Engineer: A tyrosine on one of the target's strands has binder residues gathered all around it. Which proteins are these?

The target, a GHKL domain protein from Leptospira: MEFDRLYRQYDYLKKLKSVLYYQGAVTHEVLGNLTEILKDRITNQKGKNKILNVFIEMVQNVSHYSLEKEGDYGVGLIIVKEKNHILKLSTANLLSEETASTLEKKLDHFLSLSEAEVKELYLQKIKGERPKSSKGAGLGFLEILRKSDFPFRSSFEKTPNGNFFFTLTVFFRLG

The starting minibinder: MTELKPGDIVERPGGTRIVIEPNAVIVTDVDPEVEANIDFVLRAVKVELSDDGILRLTKRDGRVLELPDFERQ

This is the structural model for those sequences.
């Protein structure tokens, strides 16, 4: 006889499993669904709004930068894992060589900045430019870096046909 | 076999939950068997469920994977 309490013990099993996988176009509905799944998982965590904001920026970057499209929406891979009180948010998508070169230089620059310089650059960008010209592109990465206790990790791997596989990973300590 | 539509949810007791989206799936709480097959699952273009709980996933190239113990929500 299986009791409903085995299903109510489901929360114990969650820490033994990957939280979330998605591969496909990042539509508005998909972004909403993925965000609610993550929100439910971290409901009682301090700093959950910071985590959710970074996640949204990461997933929106897939939609904006991906070389692969379905209609108007970028295609990519979104993975969320939790192990030993560390939450790992990862995205991946294909880029053209031109976009990869531009983005890599920009990310290298951002990662070379001190905490104070990141804050100053972020403030200059929101003061000098209206956000309507950037849907989470440059401001999104600055926001990620500004809100993170740890630098994000990225990689650019060349594919056989000359494109690049871009991966972005951000870590959060859960308390 | 019944083909699942966007919005449908199937899950394995104490294990993987799959939400059907247009042309994709969202996979959560992934158990070891599904984890071992995650690339296949994420690339499935058709998802069907039998009355006895067999989830059938079909890739664009026609290859099929069957996973047991799923039920519709």
């Amino acid at each position: 006889m299986e009791f409903d309490r085995l299903y109510r013990q489901y929360d114990y099993l969650k820490k033994l499993k990957s939280v979330l996988y998605y591969q496909g176009a990042v539509t508005h509905e998909v972004l909403g669904n993925l965000t609610e799944i993550l929100k439910d998982r971290i409901t009682n965590q301090k700093g959950k709004n910071k985590i959710l904001n970074v996640f949204i920026e990461m997933v929106q970057n897939v939609s904006h930068y991906s070389l692969e499209k379905e209609g108007d929406y970028g295609v990519g891979l979104i993975i969320v894992k939790e192990k030993n009180h560390i939450l790992k948010l990862s995205t991946a998508n294909l880029l053209s060589e031109e976009t990869a070169s531009t983005l890599e230089k920009k990310l290298d620059h951002f990662l070379s900045l001190s905490e104070a310089e990141v804050k100053e650059l972020y403030l200059q960008k929101i003061k000098g430019e209206r956000p309507k010209s950037s849907k989470g592109a440059g401001l999104g990465f600055l926001e990620i870096l500004r809100k993170s206790d740890f630098p994000f990790r990225s990689s650019f791997e060349k594919t056989p046909n000359g494109n690049f596989f871009f991966t972005l990973t951000v870590f959060f300590r859960l308390g | 076999m019944t083909e699942l539509k966007p919005g449908d949810i199937v899950e394995r007791p104490g294990g993987t939950r799959i939400v059907i989206e247009p042309n994709a799936v969202i996979v959560t709480d992934v158990d070891p068997e599904v984890e071992a097959n995650i690339d296949f699952v994420l690339r499935a273009v058709k998802v069907e469920l039998s009355d006895d709980g067999i989830l059938r996933l079909t890739k664009r190239d026609g290859r099929v994977l069957e996973l047991p113990d799923f039920e519709r929500q």

Analyst: That is target Tyr21. The binder's third strand pairs with its backbone, while the first helix lies against it. Every structure and binding outcome here is a computed prediction rather than a measurement.

Engineer: Binder Glu21, on the second strand, hydrogen-bonds to target Asn33. How does E21M stack up against the starting sequence?

Analyst: Far ahead in predicted binding, so it becomes the parent sequence. Met21 packs against Glu29 and Val30 on a target helix, and binder Ile26 picks up Asn33. Methionine probably covers nonpolar surface while removing a negative charge near target Glu29.

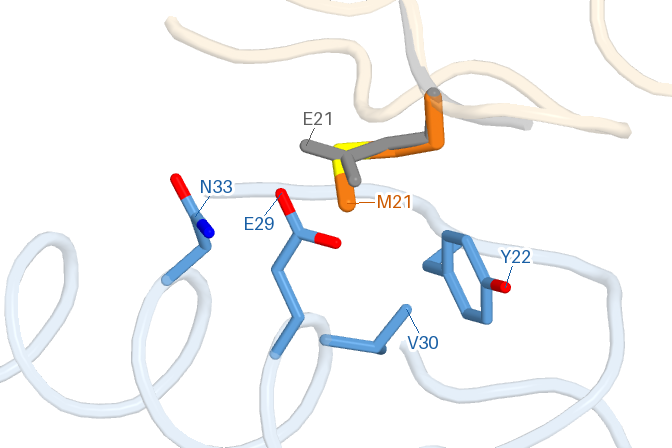
E21M with target Tyr22, Glu29, Val30 and Asn33, showing the old side chain in gray, the new in orange and target residues in blue. In every panel, a dashed line is a polar contact in that particular model; some don't hold up in repeat predictions, and the text doesn't count them.

Engineer: Binder Pro6, in a loop, and Val41, in the first helix, make no steady target contact. Is P6A with V41L an upgrade?

Analyst: No, it's a predicted downgrade. Neither replacement engages the target, so the contacts don't explain it.

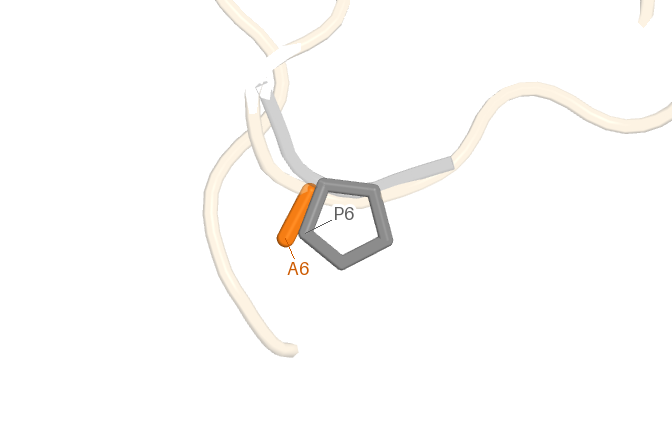
P6A, with no target residue near enough to draw.

Engineer: Gly14, in a binder loop, grazes target Leu13. Could G14F cost some grip?

Analyst: Yes, the modelled grip loosens greatly, and the mutant has no reliable placement. The loop may need a backbone shape that glycine adopts easily, or lack room for a ring.

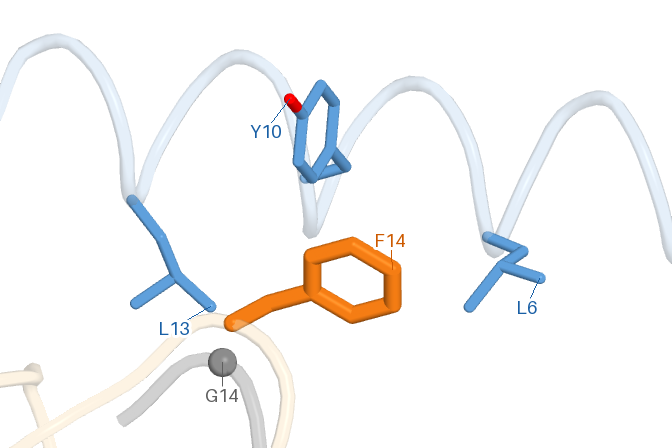
G14F with target Leu6, Tyr10 and Leu13.

Engineer: Binder Asn23, also in a loop, just reaches target Glu70. Say whether N23Y raises binding.

Analyst: It doesn't; predicted binding falls. The tyrosine still only brushes Glu70, and binder Met21 adds contact with target Asn33. Nothing there accounts for the drop.

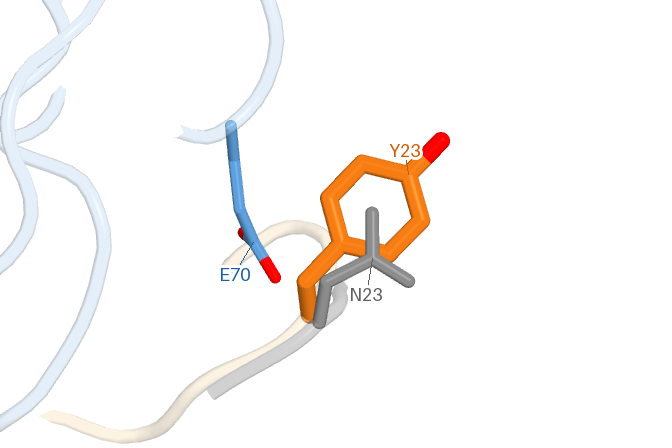
N23Y with target Glu70.

Engineer: In the binder's first helix, Pro32 rests on target Tyr12. Binder Glu35 hydrogen-bonds to target Ser18 and Tyr21, packs on that tyrosine and forms a salt bridge with Lys81. How does P32R with E35R alter recognition?

Analyst: Predicted recognition worsens sharply, with no trustworthy pose. Arginine could repel the lysine that glutamate attracted, though the proline mutation may share the blame.

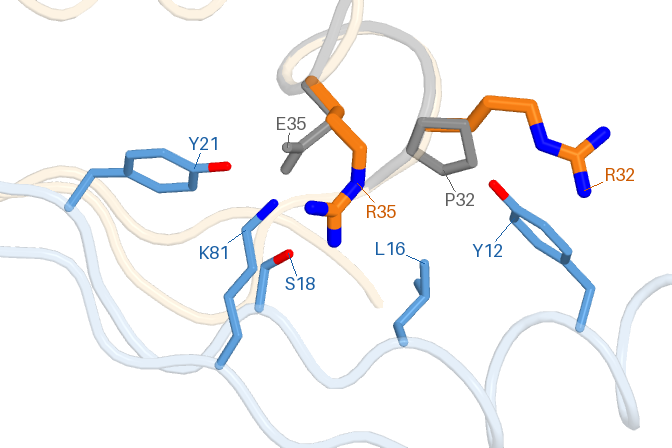
P32R and E35R laid onto the parent's pose, with target Tyr12, Leu16, Ser18, Tyr21 and Lys81.

Engineer: Ala24, on the binder's third strand, sits against target Tyr22. Where does A24Y stand relative to the parent sequence?

Analyst: Far behind it in the predictions, and its position on the target is uncertain. The space alanine occupies may be too tight for a ring.

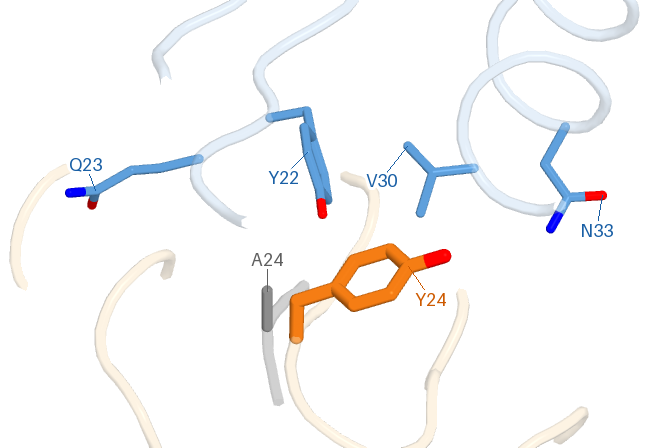
A24Y with target Tyr22, Gln23, Val30 and Asn33.

Engineer: On that strand, binder Val27 makes a backbone hydrogen bond with target Tyr21, which binder Ile38 touches from the helix. Is V27Y with I38F an improvement?

Analyst: No, it's a large predicted downgrade, without a dependable pose. Extra rings might crowd the target tyrosine, but neither mutation appears alone.

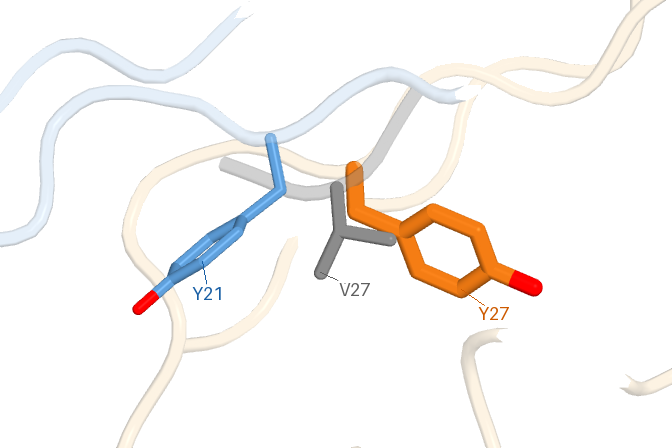
V27Y laid onto the parent's pose, with target Tyr21.

Engineer: Binder Val19, on the second strand, has no lasting target contact. Could V19M weaken the hold?

Analyst: No, the hold is expected to tighten, and this mutant becomes the parent sequence. Met19 packs on target Asn33, while binder Ile26 gives up that contact. The longer, flexible side chain seems to span a gap valine cannot.

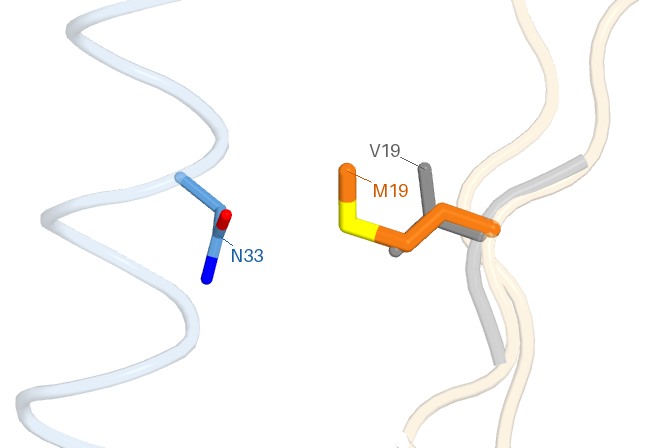
V19M with target Asn33.

Engineer: Binder loop residue Asp29 makes backbone hydrogen bonds with target Ser18 and Val19 and a salt bridge with Arg41. Binder Leu42, in the helix, lies across target Tyr21, Tyr22 and Gln23. Does D29E with L42F raise binding?

Analyst: It doesn't; computed binding drops steeply, and no convincing pose emerges. Both mutations keep the general chemistry but add size, so either could spoil a close fit.

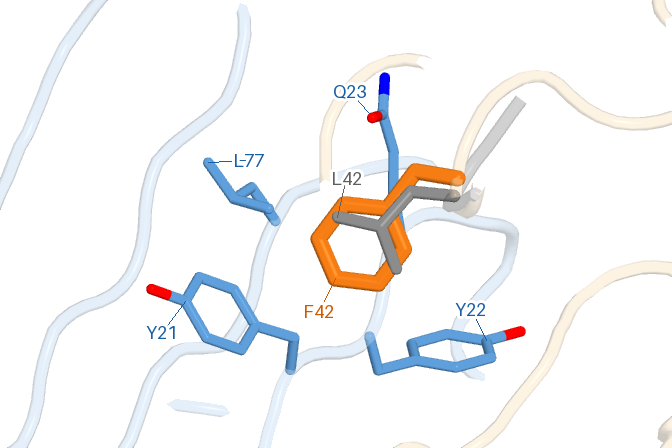
L42F laid onto the parent's pose, with target Tyr21, Tyr22, Gln23 and Leu77.

Engineer: Binder Arg43, in the helix, skims target Gln23, and Leu57, on the binder's fifth strand, has no steady target contact. What does R43N with L57F do to recognition?

Analyst: Predicted recognition improves, and both mutations join the parent sequence. Asn43 hydrogen-bonds to Gln23, a natural pairing of amides. Phe57 still makes no steady contact, but it could act through the binder's fold, so the credit stays with the pair.

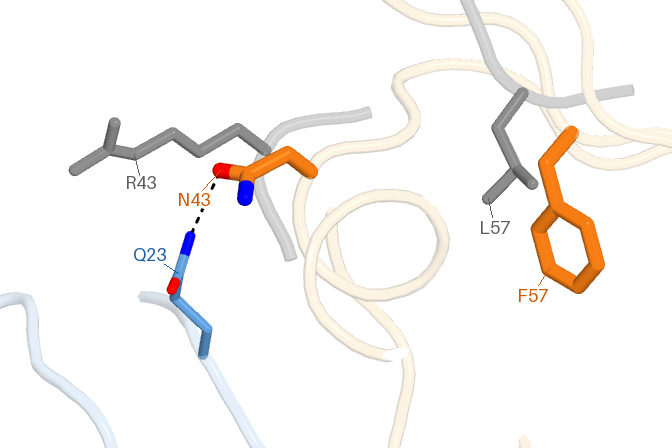
R43N and L57F with target Gln23.

Engineer: Thr28, on the binder's third strand, packs against target Leu20 and Ile37. How does T28S compare with the parent sequence?

Analyst: It comes out ahead in predicted binding and is carried forward. Ser28 keeps Ile37 but loses Leu20, so contacts alone don't explain the gain. Dropping a methyl group might let the paired strands settle more comfortably.

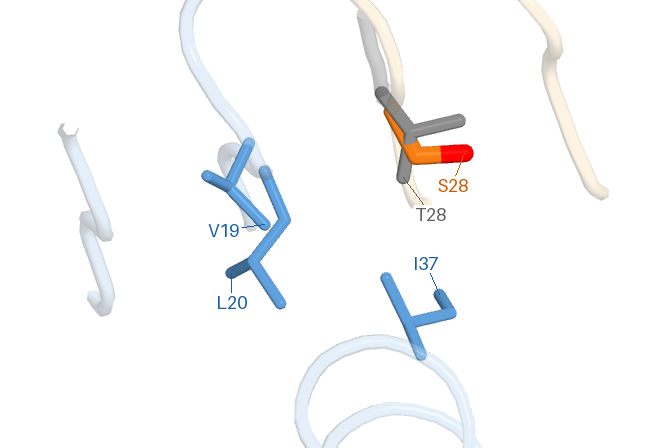
T28S with target Val19, Leu20 and Ile37.

Engineer: Binder Leu42 now rests on target Tyr21 and Gln23. Is L42K an upgrade?

Analyst: No, it's a severe predicted downgrade, leaving the pose unresolved. Lysine probably puts a charge where nonpolar packing is needed. The earlier mutant with phenylalanine also suffers, which is consistent with leucine's shape mattering too.

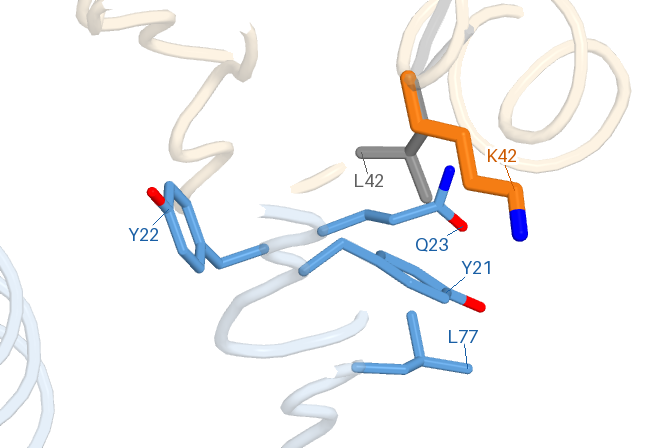
L42K laid onto the parent's pose, with target Tyr21, Tyr22, Gln23 and Leu77.

Engineer: Binder Val27 still pairs with target Tyr21, and binder Glu35 engages target Ser18, Tyr21 and Lys81. Could V27A with E35I cost some grip?

Analyst: Yes, the predicted grip loosens drastically, with no credible placement. Isoleucine cannot make glutamate's side-chain hydrogen bonds or salt bridge, and alanine favors strands less than valine. Either could be responsible.

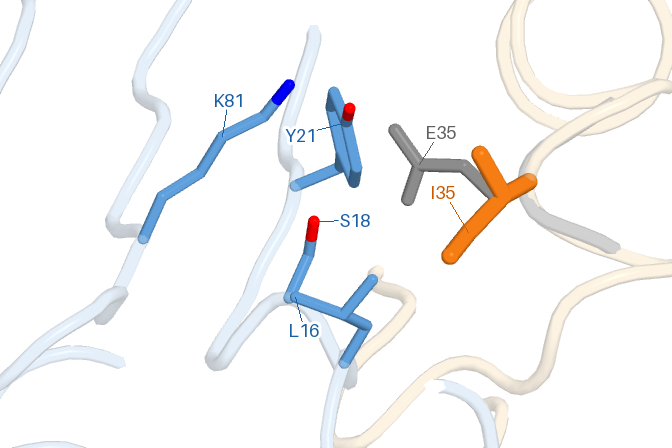
E35I laid onto the parent's pose, with target Leu16, Ser18, Tyr21 and Lys81.

Engineer: Return to binder Ala24, against target Tyr22. Say whether A24R raises binding.

Analyst: It doesn't; it lowers predicted binding greatly. Yet Arg24 packs on target Tyr22 and Gly24, hydrogen-bonds to the Gln23 backbone and forms a salt bridge with Glu70, while binder Ser28 gains target Leu20. Those contacts don't explain the loss. Since tyrosine also does badly here, bulk is the likely trouble.

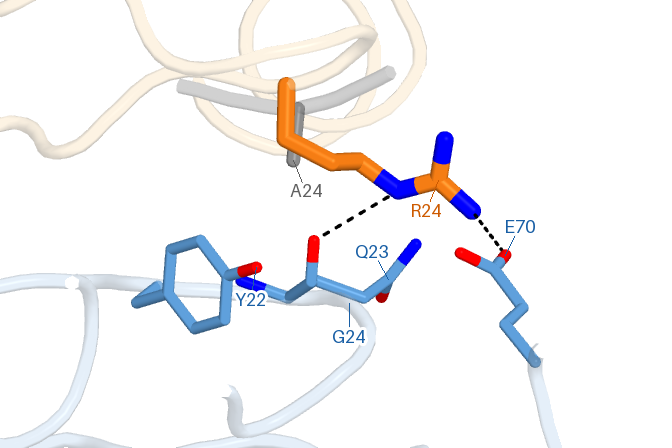
A24R with target Tyr22, Gln23, Gly24 and Glu70.

Engineer: Binder Met19 lies on target Asn33, and binder Val27 keeps its backbone bond to target Tyr21. How does M19H with V27Q alter recognition?

Analyst: Modelled recognition becomes much worse, and no pose can be trusted. Both mutations add polarity, which may disturb packing. Every mutant replacing Val27 fares badly, though always with a second mutation present.

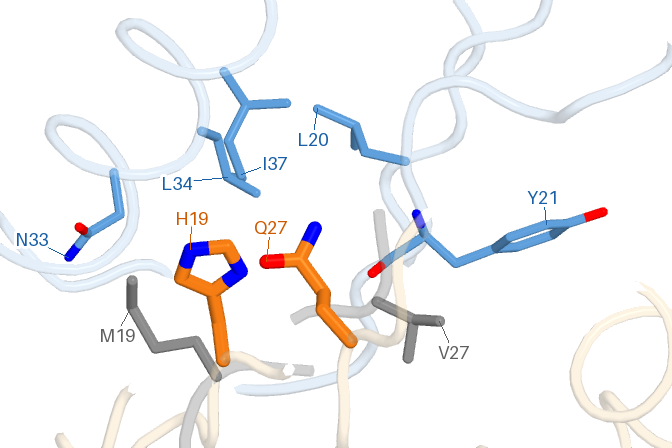
M19H and V27Q laid onto the parent's pose, with target Leu20, Tyr21, Asn33, Leu34 and Ile37.

Engineer: Which design is best overall?

Analyst: The one carrying V19M, E21M, T28S, R43N and L57F. Its predicted binding is far better than the start's, and its interface is modelled with confidence.

Its sequence is: MTELKPGDIVERPGGTRIMIMPNAVIVSDVDPEVEANIDFVLNAVKVELSDDGILRFTKRDGRVLELPDFERQ

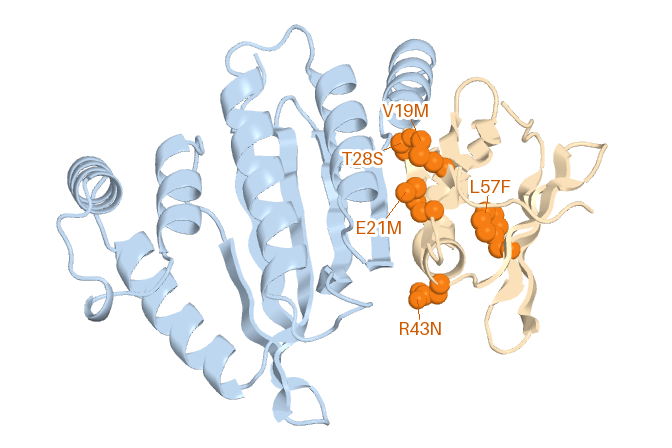
The final complex, with the target pale blue, the binder pale orange and side chains that differ from the start as orange spheres.

Engineer: So what does this target want from a binder?

Analyst: The predictions favor backbone pairing along target Ser18 to Tyr21, supplied by binder Val27, Asp29 and Val30. Around target Tyr21 they favor aliphatic side chains, binder Val30, Ile38 and Leu42, with acidic Glu35 reaching target Ser18 and Lys81. Against the target helix they favor flexible methionines at binder positions 19 and 21, alongside Ile26, which covers target Tyr22 and Leu34. Small residues suit binder positions 24 and 28, and an amide at 43 appears to suit target Gln23.

They disfavor bulk at binder position 24, even when it adds contacts, phenylalanine at 14 and lysine at 42. Replacing binder Val27 or Glu35, or enlarging Asp29 or Ile38, also looks risky, although that evidence comes only from paired mutations.